User: The target is a phosphotyrosine protein phosphatase I domain-containing protein from Streptomyces.

Target sequence: MTAFEVLFVCTGNRHRSPVAERLLAAALPEPDFHVRSAGTEARPAPLDAVTRAIIAELGAEAGDFTARRLRAGHVERADLVLGLERCHRDAAVRLPWCPRRCRR

Starting minibinder: QRAADADPADVLVAQFSRYLSESGSSRERRLVSRFLSNAPFPGADPRERSRRVAAAFGDEEIPELFVRAVLTAARLSELGLND

Expert: Every structure and every effect on binding here is a computed prediction, not a measurement.

User: The binder's Ala44 sits in a loop and has no steady contact with the target. What is the expected effect of A44D on binding?

Expert: Essentially none is expected. Asp44 only grazes target Pro99, and binder Ala73 loses contact with target Leu84. The new charge finds no steady partner, and the starting design remains the template, the best design so far.

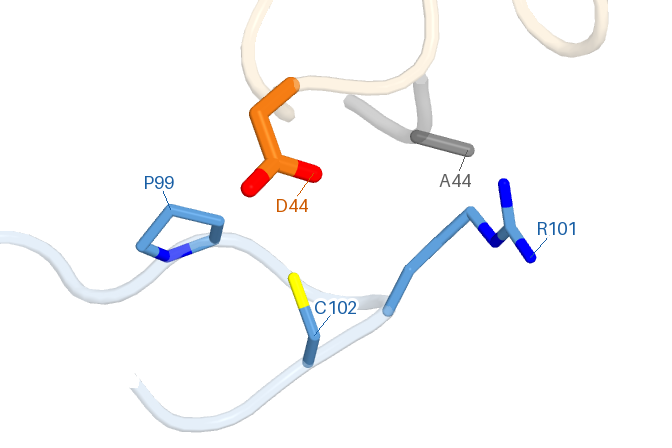
A44D near target Pro99, Arg101 and Cys102, with the old binder laid onto the new pose, the old side chain gray, the new one orange and target residues blue. The close-ups each come from a single predicted structure, whose polar contacts are dashed; the description keeps to bonds found in a majority of the models.

User: Binder Arg68, in helix 4, just brushes target Leu23. Can the R68D variant out-bind the template?

Expert: No, it is predicted to fall far short, and it cannot be placed on the target with confidence. So light a contact does not explain this, though reversing the charge may upset the local electrostatics. Arg68 stays.

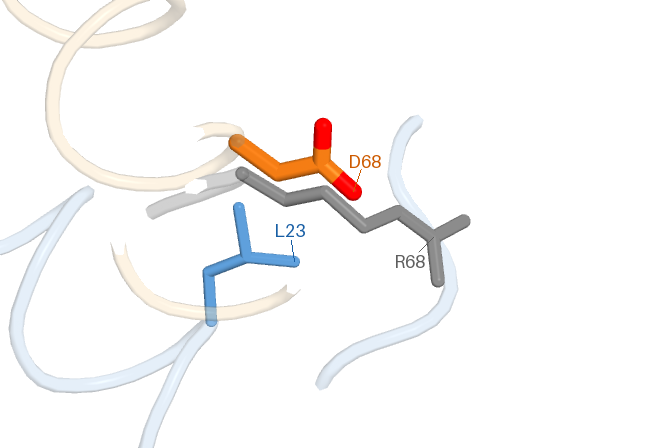
R68D beside target Leu23.

User: Binder Val13, in helix 1, makes no steady contact, while Ala73, in helix 4, rests against target Arg16, Ala20 and Leu84. What is the net effect of V13E/A73V?

Expert: A net gain in predicted binding. Glu13 also stays clear of the target, Val73 touches Arg16 and Leu84, and binder Pro40 picks up target Arg89. Valine may fill its space better than alanine, but neither change is tested alone. Both enter the template.

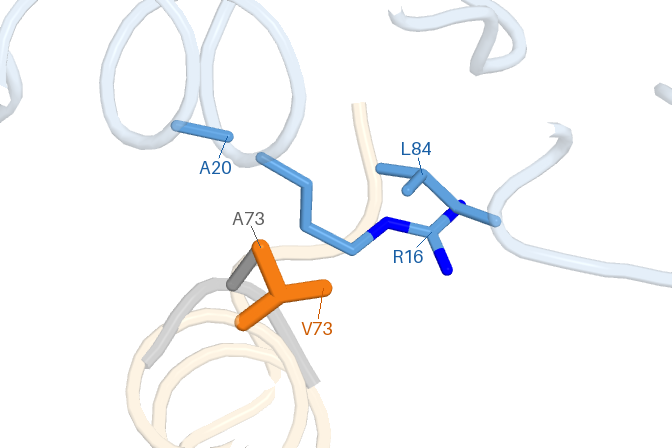
A73V with target Arg16, Ala20 and Leu84.

User: In binder helix 4, Ile62 meets target Leu28, Pro29 and Phe33, and Leu65 meets Ala27 and Leu28. Might I62F/L65K be expected to bind more poorly?

Expert: Yes, much poorer binding is expected, so neither change is kept. Phe62 loses Pro29, and Lys65 hydrogen-bonds to the Ala27 backbone but leaves Leu28. Binder Phe66 loses Leu28 too. This nonpolar patch may be a poor fit for the ring, the charge or both.

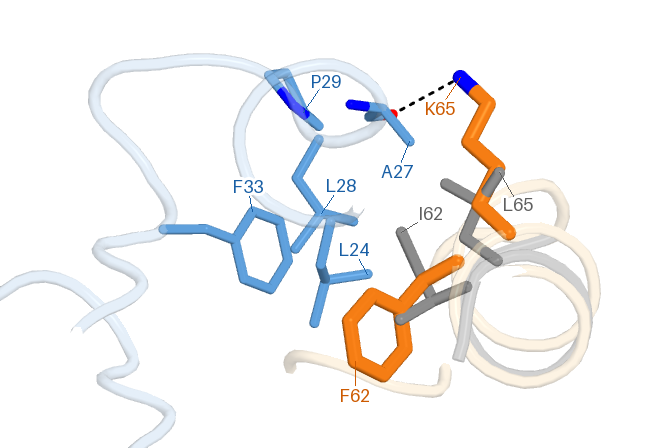
I62F/L65K with target Leu24, Ala27, Leu28, Pro29 and Phe33.

User: Binder Arg49, in helix 3, forms a salt bridge with target Asp79. True or false: R49I would cost the binder some predicted binding.

Expert: True, the predicted loss is large, and no reliable binding position emerges. Isoleucine cannot pair with a carboxylate, so the likely cause is the missing positive charge near Asp79. The template keeps Arg49.

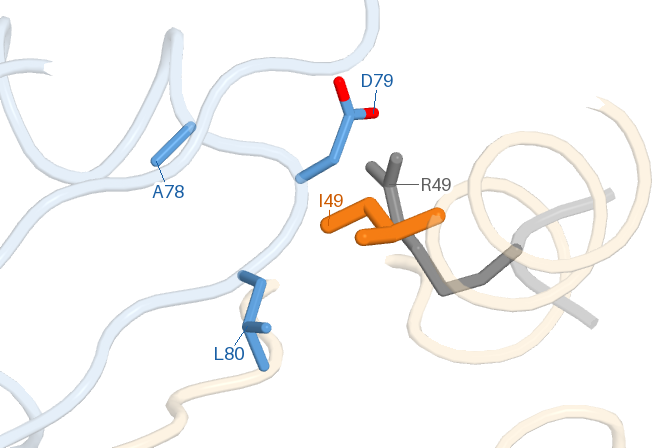
R49I near target Ala78, Asp79 and Leu80, with the variant laid onto the earlier design's pose.

User: Also in helix 3, binder Arg52 hydrogen-bonds to target Thr2 and the Ala3 backbone, leans on Phe4 and pairs with Asp79. Does R52W disrupt the modelled association?

Expert: Yes, it is predicted to disrupt it severely, leaving the binder's placement uncertain. Tryptophan offers a large surface, but probably cannot replace a charged group that donates several hydrogen bonds at once. Arg52 is retained.

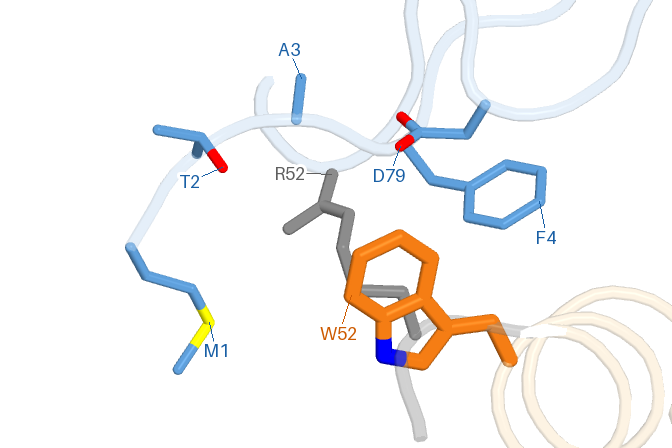
R52W with target Met1, Thr2, Ala3, Phe4 and Asp79.

User: Binder Pro40, in the loop after helix 2, makes a backbone hydrogen bond with target Val81 and touches Val81, Arg89 and Val93. What should P40V do to binding?

Expert: It is expected to enhance binding greatly. Val40 keeps the backbone bond and nestles against Val93 and Trp97, although the packing against Val81 and Arg89 drops away. Valine favors an extended backbone and, unlike proline, has an amide hydrogen to donate, so it may pair better with the target's strand. P40V joins the template.

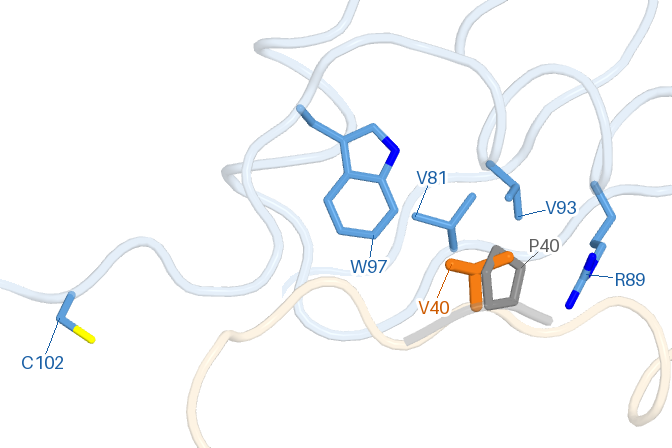
P40V with target Val81, Arg89, Val93, Trp97 and Cys102.

User: The binder's Ala3 lies in its N-terminal loop, without steady target contact. Can A3L out-bind the template?

Expert: No, the prediction is a tie. Leu3 finds no lasting contact either, so its extra nonpolar surface apparently goes unused. The template is unchanged.

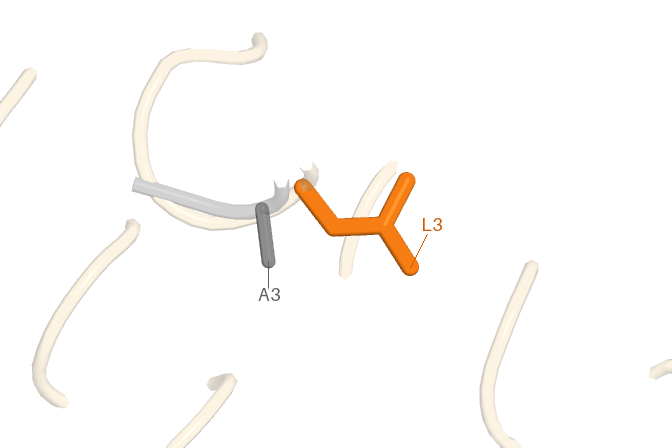
A3L, with no target residue close enough to be drawn.

User: Binder Phe35, in helix 2, contacts target Leu82, and Phe41, in the following loop, contacts Leu80. What is the net effect of F35Y/F41I?

Expert: No net effect is predicted. Tyr35 lies against Leu84 instead, Ile41 only skims Asp79 and Leu80, and binder Thr72 gains target Leu23. These small shifts may offset one another, and the pair is not adopted here.

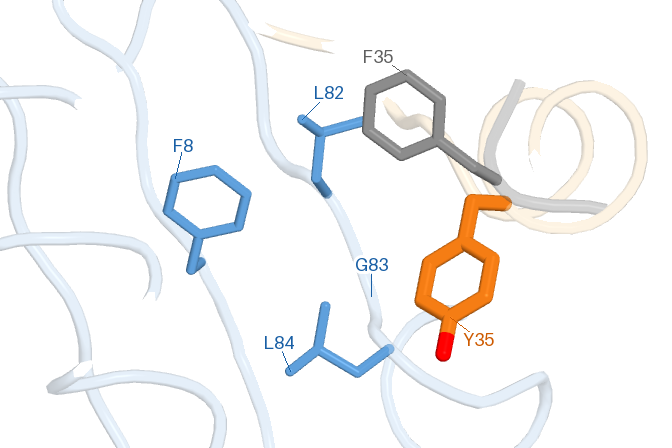
F35Y with target Phe8, Leu82, Gly83 and Leu84.

User: Binder Asn38, in helix 2, hydrogen-bonds to the backbone of target Gly83 and touches Arg89. The next residue, Ala39, grazes target Leu80, Val81, Leu82 and Arg89. Might N38Q/A39L be expected to bind more poorly?

Expert: Yes, poorer binding is expected, and both are set aside. Gln38 adds hydrogen bonds to the target backbone at Leu84 and Arg86, and Leu39 settles on Leu80 and Leu82. However, binder Phe57 loses Leu80 and Phe66 loses Leu82. The larger residues may displace existing packing, though the blame cannot be divided between them.

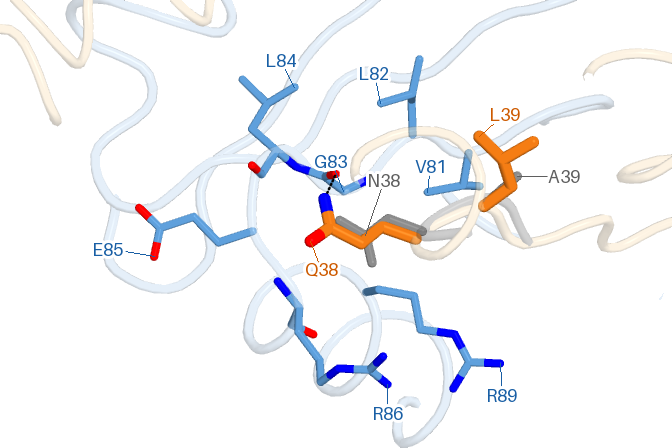
N38Q/A39L with target Val81 through Arg86, and Arg89.

User: Binder Glu60, in the loop before helix 4, has no steady target contact. True or false: E60P would cost some predicted binding.

Expert: False; predicted binding is retained. Pro60 also stays off the target, and the loop seems to tolerate its rigidity. With nothing gained, the template keeps Glu60.

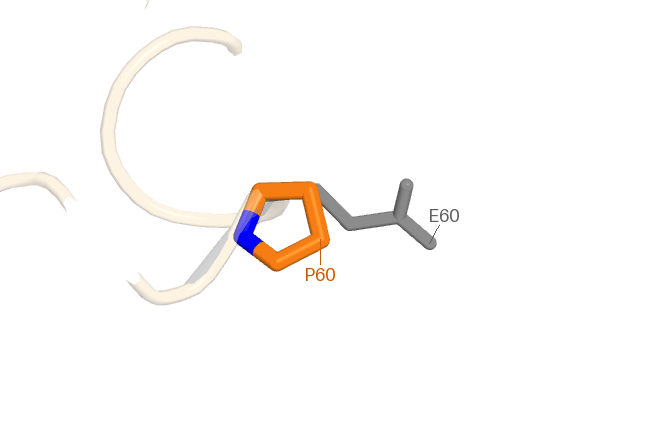
E60P, with no target residue near enough to show.

User: Binder Thr72, in helix 4, lightly touches target Val19, Leu23 and Leu58. Does T72V disrupt the association?

Expert: No, the modelled association is about the same. Val72 sits more firmly on Leu23, as suits a methyl replacing a hydroxyl, but the difference is apparently too small to matter. Thr72 stays.

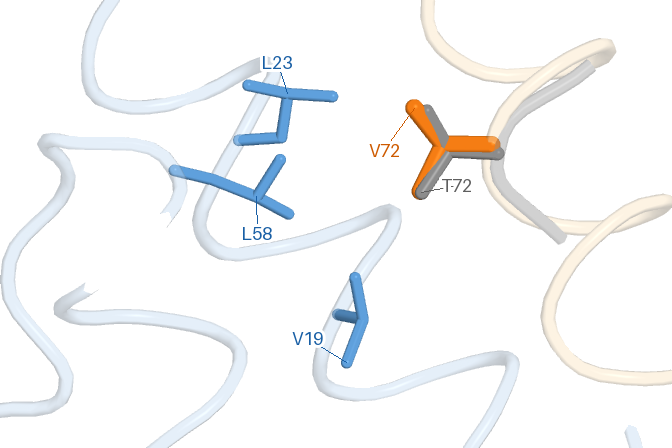
T72V with target Val19, Leu23 and Leu58.

User: Pro42, in the binder's loop after helix 2, fits among target Val75, Ala78, Val81 and Trp97. What is the expected effect of P42Y?

Expert: Little or none is expected. Tyr42 keeps Val75 and Trp97 and hydrogen-bonds to the Val93 backbone, but gives up Ala78 and Val81. The trade looks roughly even, and Pro42 remains.

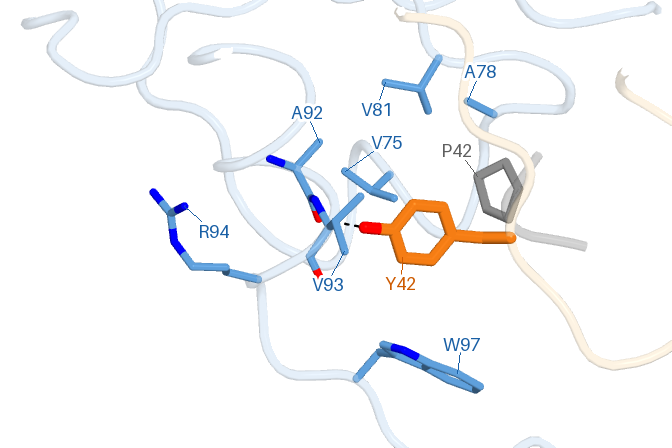
P42Y with target Val75, Ala78, Val81, Ala92, Val93, Arg94 and Trp97.

User: Binder Leu12, in helix 1, touches target Leu80, and Arg52 holds Thr2, Ala3, Phe4 and Asp79. Binder Leu76, in helix 4, meets target Arg16, Val19 and Ile54, while Leu81, in the tail, meets His15 and Val50. Can L12V/R52V/L76Y/L81I out-bind the template?

Expert: No, it falls far short in the prediction, and all four are dropped. Val12 loses its contact, Val52 keeps only Phe4, Tyr76 loses Arg16 and Ile81 loses Val50. Given R52W, removing the arginine is a plausible cause, but the other changes could contribute.

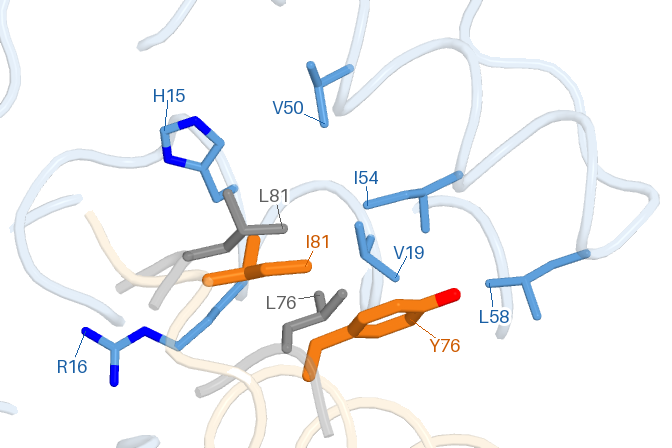
L76Y/L81I with target His15, Arg16, Val19, Val50, Ile54 and Leu58.

User: Binder Ser77, in helix 4, makes only glancing contact with target Arg16. What is the net effect of S77D?

Expert: No net effect on predicted binding, even though Asp77 forms a salt bridge with Arg16. The pairing may only repay the cost of stripping water from the two charges. The template keeps Ser77.

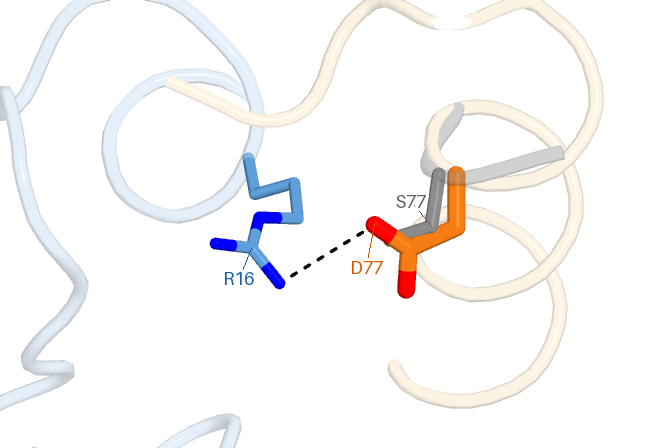
S77D beside target Arg16.

User: Binder Leu12 and Phe41 both touch target Leu80, Phe35 touches Leu82, and Glu61, in helix 4, has no steady contact. Might L12F/F35Y/F41I/E61R be expected to bind more poorly?

Expert: No; it is predicted to bind better, and all four enter the template. Phe12 spans Leu80 and Leu82, Tyr35 moves to Leu84, Ile41 rests on Leu80, and Arg61 stays off the target. Since F35Y/F41I was neutral by itself, the gain probably involves L12F, E61R or their interplay with that pair. Wider nonpolar coverage by Phe12 is an attractive but unproven explanation.

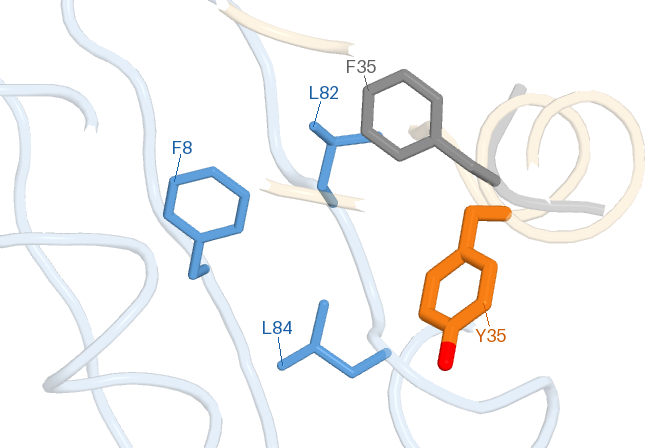
F35Y with target Phe8, Leu82 and Leu84.

User: Binder Arg52 now bonds to the backbone of target Thr2 and Ala3 and pairs with Asp79, while Val73 contacts target Arg16, Ala20 and Leu84. True or false: R52F/V73I would cost some predicted binding.

Expert: True, much of it is predicted to be lost, so neither is kept. Ile73 has the same partners as valine. Phe52 lies against Phe4, Val6 and Phe33 but makes none of arginine's polar bonds. Every variant lacking Arg52 fares badly, which suggests that packing cannot replace those bonds, although V73I is not tested alone.

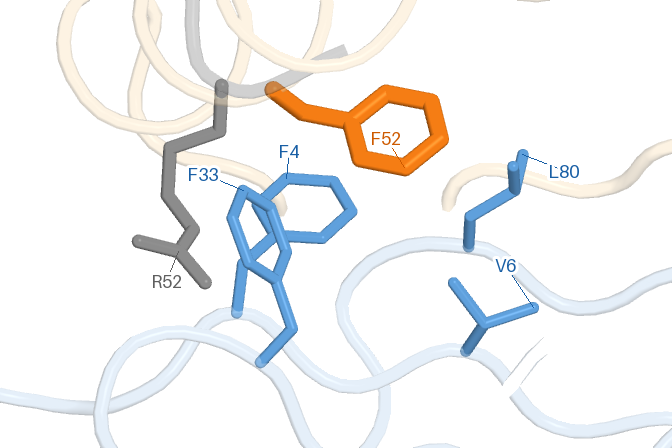
R52F with target Phe4, Val6, Phe33 and Leu80, the old binder laid onto the new pose.

User: Binder Tyr35 rests on target Leu84, and the backbone of Asn82, in the binder's tail, hydrogen-bonds to target Arg16. Does Y35F/N82D disrupt the association?

Expert: No, predicted association is unaffected. Phe35 still meets Leu84, and Asp82 keeps the backbone bond while also leaning on Arg16. The tyrosine hydroxyl appears dispensable, and the template stands.

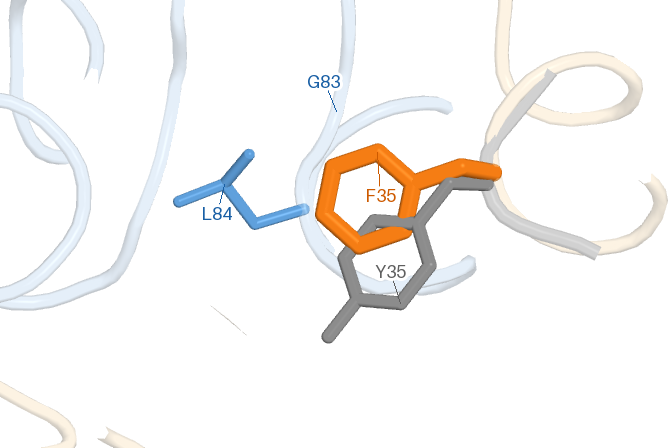
Y35F with target Gly83 and Leu84.

User: Which design is best overall, and what does this target want from a binder?

Expert: The best carries L12F/V13E/F35Y/P40V/F41I/E61R/A73V. It is predicted to bind far better than the start, with a confidently modelled interface.

Final sequence: QRAADADPADVFEAQFSRYLSESGSSRERRLVSRYLSNAVIPGADPRERSRRVAAAFGDERIPELFVRAVLTVARLSELGLND

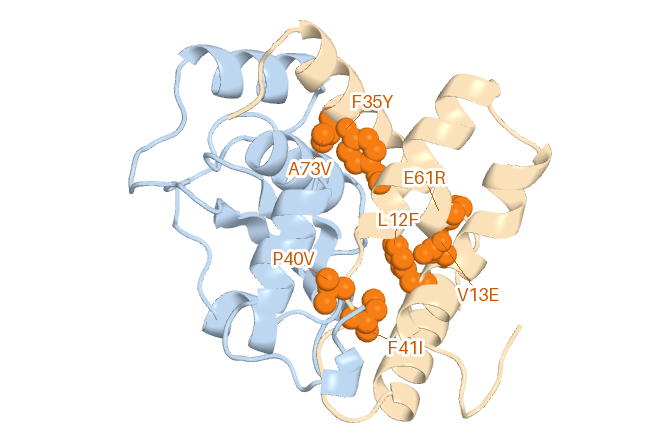
The final complex, with the target pale blue, the binder pale orange and side chains that differ from the start as orange spheres.

The predictions favor backbone pairing from binder positions 38 and 40 to target Gly83 and Val81, with valine at 40 giving the clearest single gain. Around the target's Leu80, Leu82 and Leu84 they favor nonpolar cover: phenylalanine at binder position 12, either phenylalanine or tyrosine at 35, and valine at 73, though the gains at 12 and 73 come only in combinations.

Binder helix 4 supplies further nonpolar packing, with Ile62, Leu65 and Phe66 around target Leu28 and Leu76 against Val19 and Ile54, while the tail holds the target's Arg14 to Arg16 largely through backbone bonds. The predictions also favor arginine at binder positions 49 and 52, near target Asp79, and arginine over aspartate at 68.

They disfavor nonpolar replacements at 49 and 52, enlarging 38 and 39 together, and combining a ring at 62 with a charge at 65. An added salt bridge or hydrogen bond does not by itself promise better predicted binding.